# Substitutions in a nanobody against Cse3

The target is CRISPR-associated protein Cse3 from Actinomycetes: MYLTRAYLNPRRQGAIKLLGNPRALHALIMGCFPDQPPTPPGQTPPRVLWRLDADDVRRPVLWTVSPTRPDYTQLIEDAGWPAAQTPQWESKPYTPLLDRIETGQRYAFRLTASPTYRTASPAPDQRGRRLPHTTARHQLRWLTDKALKHGFTIPPAGAPDDIGPDGEVPLRLQLRHRGKNTFGKRDHKDKPIRVALTTATYEGALDVTDPQALRALLTTGIGQGRAYGCGLLTLARLNK

The starting nanobody, numbered sequentially like the target: EVQLVESGGGLVQAGGSLRLSCVASGITVRTHQLAWYRQPPGNERDWVATIKGDLKGVADSVKGRFTVSRDNAKNTLYLQMNSLEPEDTATYYCWDWDSRIWGQGTLVTVSS

Every structure and binding outcome here is predicted from a model of the interface, not measured.

## 1. Q33W

The binder's Gln33, in CDR1, rests against Leu148 on a target helix. Does Q33W make the binder less effective?

Prediction: Yes, less effective, so the starting design remains the incumbent (the best so far). No reliable pose emerges, perhaps because tryptophan is too bulky here.

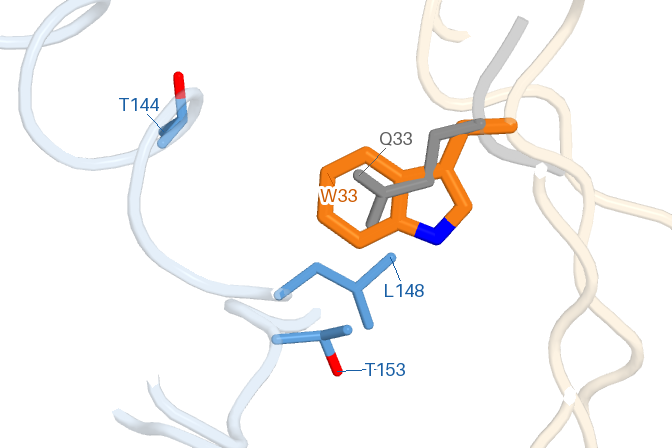
Q33W near target Thr144, Leu148 and Thr153, with the old side chain gray, the new one orange and target residues blue. Only one of the repeated predictions is pictured each time, with dashes for its possible hydrogen bonds; the text goes by what most predictions agree on, which may be fewer bonds.

## 2. V58T

The binder's Val58, in CDR2, grazes Thr103 on a target loop. What effect does V58T have on binding?

Prediction: None to speak of, and the incumbent stays. Threonine keeps the faint contact, probably because it shares valine's branched shape.

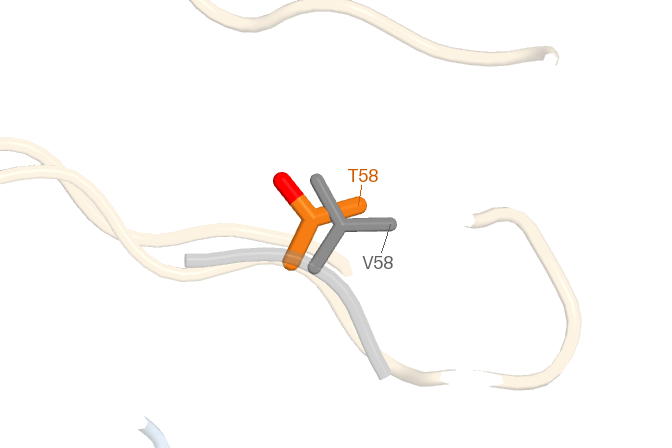
V58T, with no target residue close enough to draw.

## 3. S99Y

The binder's Ser99, in CDR3, just reaches target Glu168. Does S99Y disrupt association?

Prediction: No, association is essentially unaffected, and serine stays. Tyrosine also only brushes Glu168, suggesting that its ring finds little to grip.

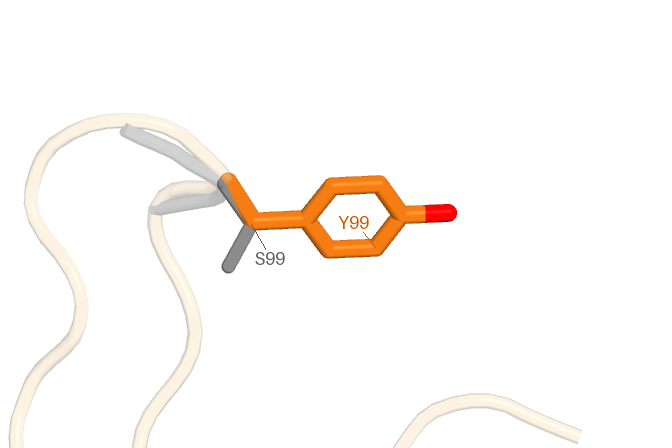
S99Y, with no target residue in drawing range.

## 4. K52F

The binder's Lys52, in CDR2, lies against target Leu148. Does K52F make the binder less effective?

Prediction: Yes, far less effective. The binder cannot be placed with confidence. Although phenylalanine generally suits leucine, a rigid ring may not fit where a flexible chain does.

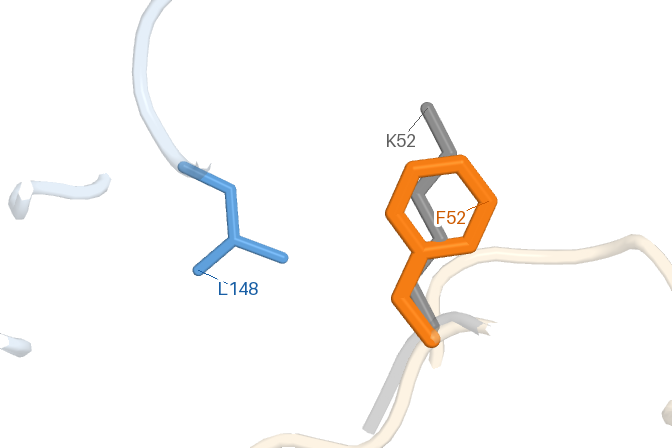
K52F laid onto the earlier design's pose, beside target Leu148.

## 5. L55I and G57K

In the binder's CDR2, Leu55 contacts target Leu148 and Gly57 skims target Thr209. What word describes the effect of L55I with G57K on binding?

Prediction: Improvement, and a large one, making this design the incumbent. Ile55 keeps the Leu148 contact, while Lys57 lies along Thr209 and forms a salt bridge with target Asp210. That charge pairing is a plausible cause, though neither substitution is tested alone.

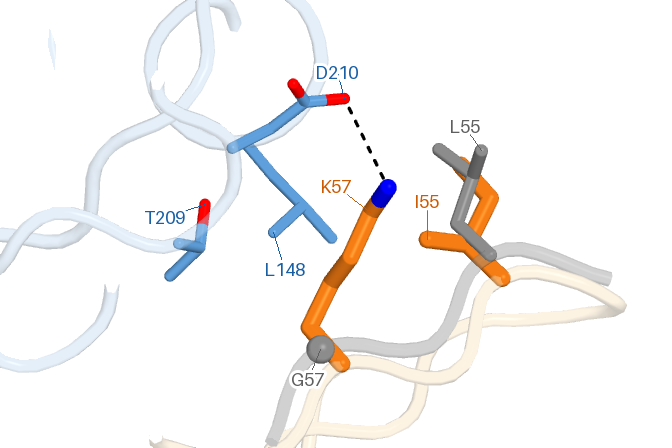
G57K and L55I with target Leu148, Thr209 and Asp210.

## 6. A59T and W95L

The binder's Ala59 (CDR2) grazes target Thr103 and Gly104, and its Trp95 (CDR3) sits against target Pro156 and Val169. Do A59T and W95L disrupt association?

Prediction: Yes, severely. Thr59 keeps the faint contacts, but Leu95 loses Pro156 and scarcely reaches Val169. Elsewhere, the binder's Asp60 and Arg100 lose some hydrogen bonding to the target backbone, while its Arg45 and Tyr93 gain contacts. Leucine may be too small for this nonpolar patch, though A59T could contribute.

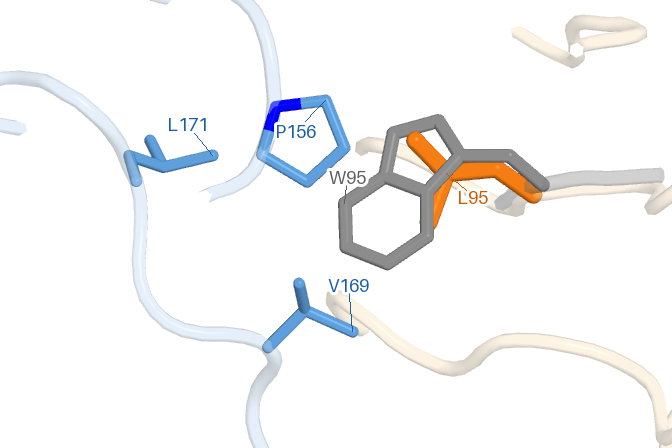
W95L with target Pro156, Val169 and Leu171.

## 7. K57R

The binder's Lys57 touches target Thr209 and pairs with target Asp210. Does K57R make the binder less effective?

Prediction: No, about equally effective, so lysine stays. Arginine keeps both contacts, suggesting that either long, positive side chain serves. A backbone hydrogen bond between binder Arg100 and target Val169 is lost.

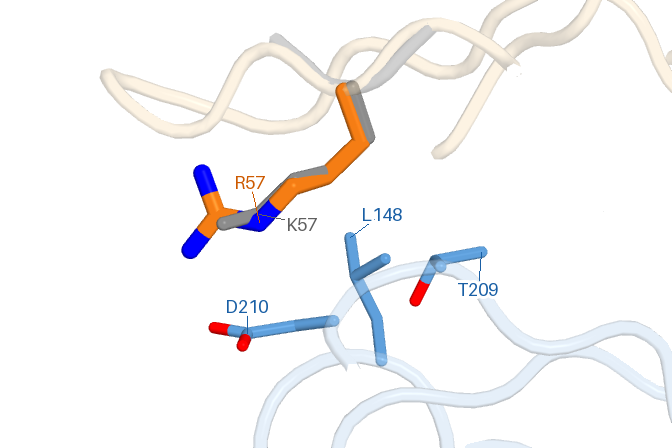
K57R with target Leu148, Thr209 and Asp210.

## 8. K57R and V58S

The binder's Lys57 engages target Thr209 and Asp210, while its Val58 brushes target Thr103. What do K57R and V58S together mean for binding?

Prediction: Decline. Both positions keep their contacts, but binder Trp97 loses its packing against target Leu171. Since K57R alone changes little, serine is the likelier cause, perhaps because a branched side chain helps support CDR2.

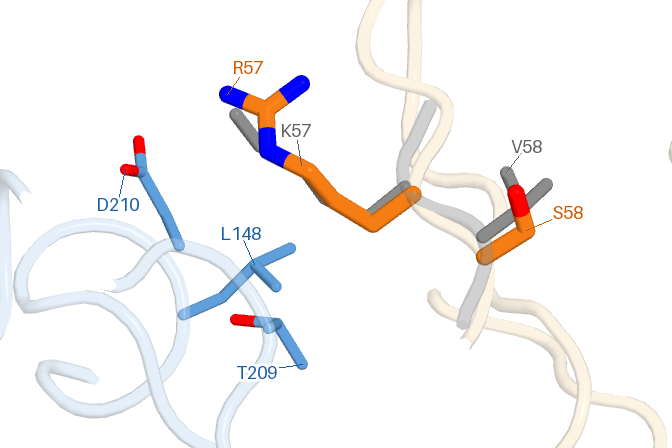
K57R and V58S with target Leu148, Thr209 and Asp210.

## 9. V58Y

The binder's Val58 has only a glancing contact with target Thr103. Does V58Y disrupt association?

Prediction: Yes, severely. No dependable pose is found. Given the threonine and serine results, this position seems to need a compact, branched side chain.

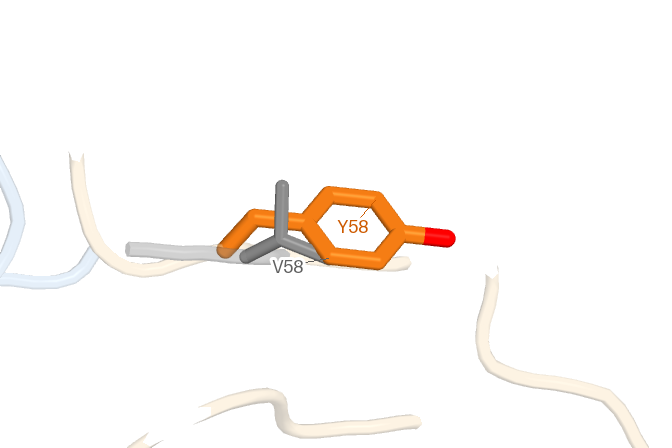
V58Y laid onto the earlier design's pose, with no target residue near enough to draw.

## 10. R100D

The binder's Arg100, in CDR3, lies against target Glu168 and Leu171, forms a salt bridge with the glutamate and hydrogen-bonds to the backbone of target Val169. Does R100D make the binder less effective?

Prediction: Yes, far less effective, with no trustworthy pose. Aspartate is short and negative, so it probably gives up packing and repels Glu168.

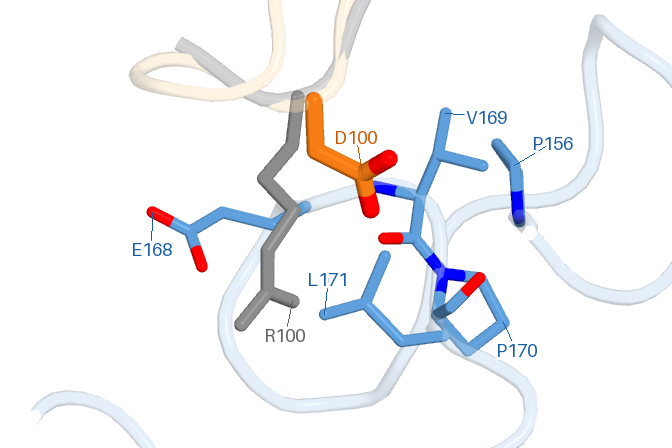
R100D laid onto the earlier design's pose, near target Glu168, Val169 and Leu171.

## 11. Q33V and R100L

The binder's Gln33 meets target Leu148, and its Arg100 holds target Glu168, Val169 and Leu171. What word sums up the effect of Q33V with R100L on binding?

Prediction: Decline, and a steep one. The binder's placement is uncertain. Leucine cannot form arginine's salt bridge, a plausible cost, but Q33V may also matter.

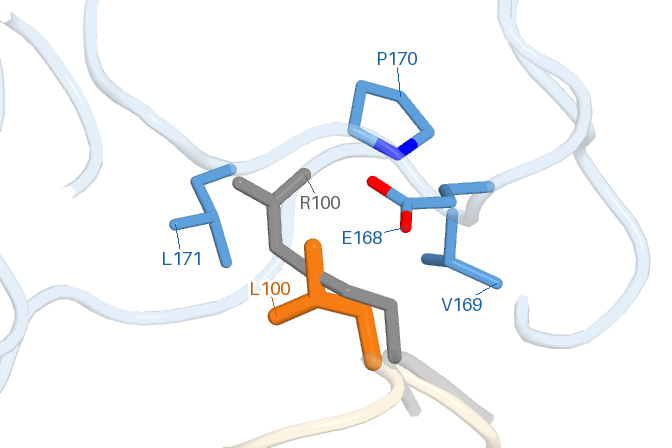
R100L laid onto the earlier design's pose, near target Glu168, Val169, Pro170 and Leu171.

## 12. T50N and I55H

The binder's Thr50 and Ile55, both in CDR2, press against target Leu148. Do T50N and I55H disrupt association?

Prediction: Yes, severely, leaving no convincing pose. The more polar replacements may suit leucine poorly, though their effects cannot be separated.

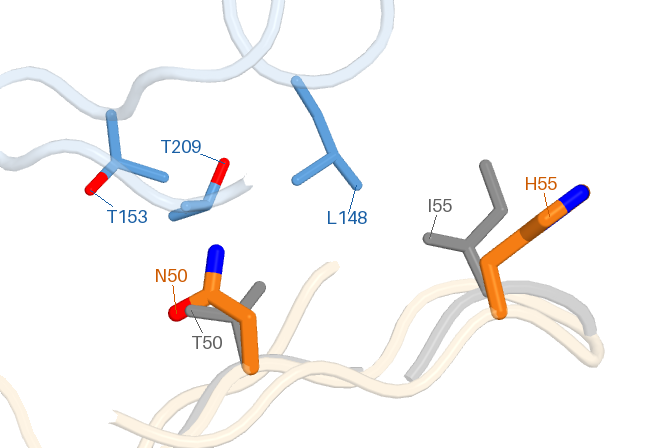
T50N and I55H with target Leu148, Thr153 and Thr209.

## 13. I55M and W95Y

The binder's Ile55 contacts target Leu148, and its Trp95 covers target Pro156 and Val169. Do I55M and W95Y make the binder less effective?

Prediction: Yes, far less effective. No reliable complex emerges. The smaller, more polar tyrosine may cover the patch poorly, or methionine may fit less snugly than isoleucine.

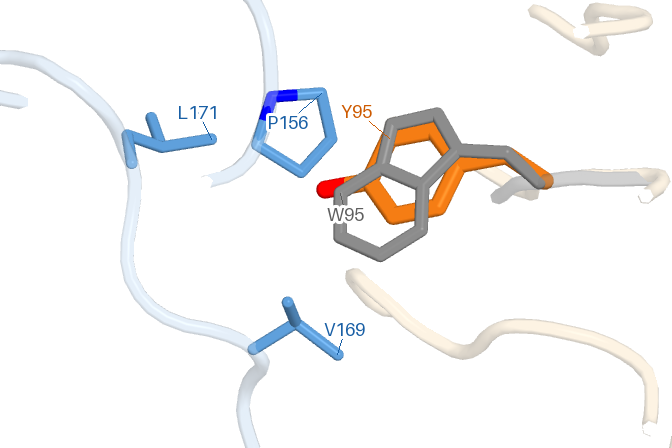
W95Y with target Pro156, Val169 and Leu171.

## 14. V58T and W95V

The binder's Val58 skims target Thr103, while its Trp95 rests on target Pro156 and Val169. How do V58T and W95V affect binding?

Prediction: Decline, by a wide margin, and the pose is unresolved. V58T changes little in the starting design, so losing the broad tryptophan ring is the likelier cause.

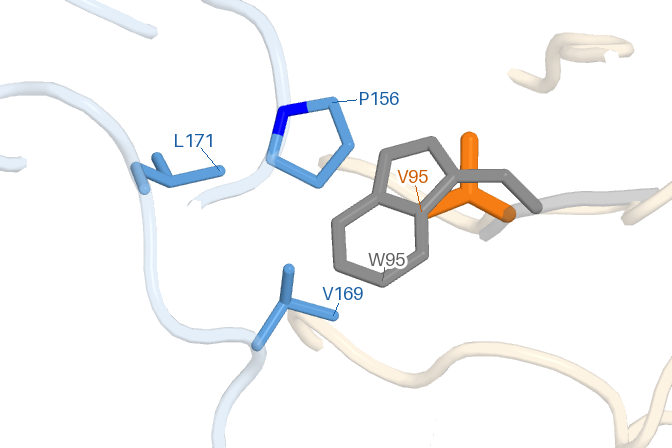
W95V with target Pro156, Val169 and Leu171.

## 15. K56I

The binder's Lys56, in CDR2, makes no lasting contact with the target. Does K56I disrupt association?

Prediction: No, association is promoted, and this design becomes the incumbent. Ile56 has no steady partner either, although binder Tyr93 now meets target Pro160. Local contacts do not explain the gain, which may be indirect.

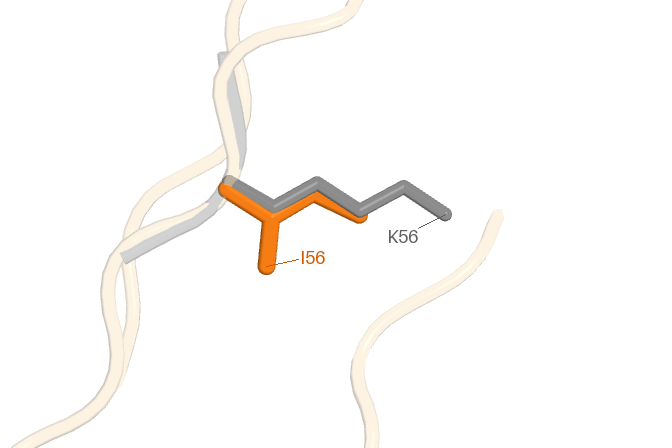
K56I, with no target residue close enough to show.

## 16. W97Q

The binder's Trp97, in CDR3, lies against target loop residues Thr153, Ile154 and Leu171. Does W97Q make the binder less effective?

Prediction: No, more effective, and the substitution is kept. Gln97 only brushes target Thr144, Ile154 and Leu171, so its contacts do not account for the gain. A smaller, polar side chain may relieve crowding.

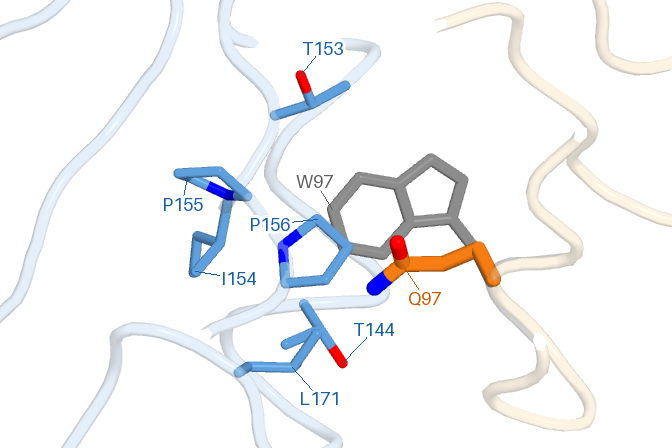
W97Q with nearby target residues, including Thr144, Thr153, Ile154 and Leu171.

## What does Cse3 want from a binder?

The best design carries L55I, K56I, G57K and W97Q, and is predicted to bind far better than the start, in a confidently modelled pose: EVQLVESGGGLVQAGGSLRLSCVASGITVRTHQLAWYRQPPGNERDWVATIKGDIIKVADSVKGRFTVSRDNAKNTLYLQMNSLEPEDTATYYCWDQDSRIWGQGTLVTVSS

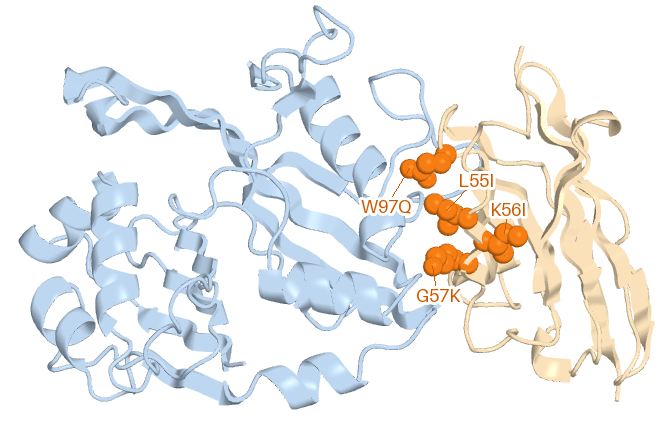
The final complex, with the target pale blue, the binder pale orange and side chains that differ from the start as orange spheres.

In the binder's CDR2, the predictions favor Thr50, Lys52 and Ile55 around target Leu148, and a long, positive side chain at 57 to reach target Asp210. In its CDR3, they favor Trp95 on the nonpolar patch of target Pro156, Val169 and Leu171, and Arg100 opposite target Glu168. Isoleucine at binder position 56 and glutamine at 97 are preferred for less clear reasons.

The unchanged framework also carries much of the modelled interface. Its Glu44 pairs with target Arg106 and Arg172, its Trp47 and Asp60 meet target Thr103, and its Tyr37, Arg45, Tyr93 and Trp102 gather around target Pro156 and Pro160.

The predictions argue against large rings at binder positions 33, 52 and 58, serine at 58 and a negative charge at 100. On the evidence of paired substitutions only, they also discourage shrinking binder Trp95 or placing more polar side chains around target Leu148.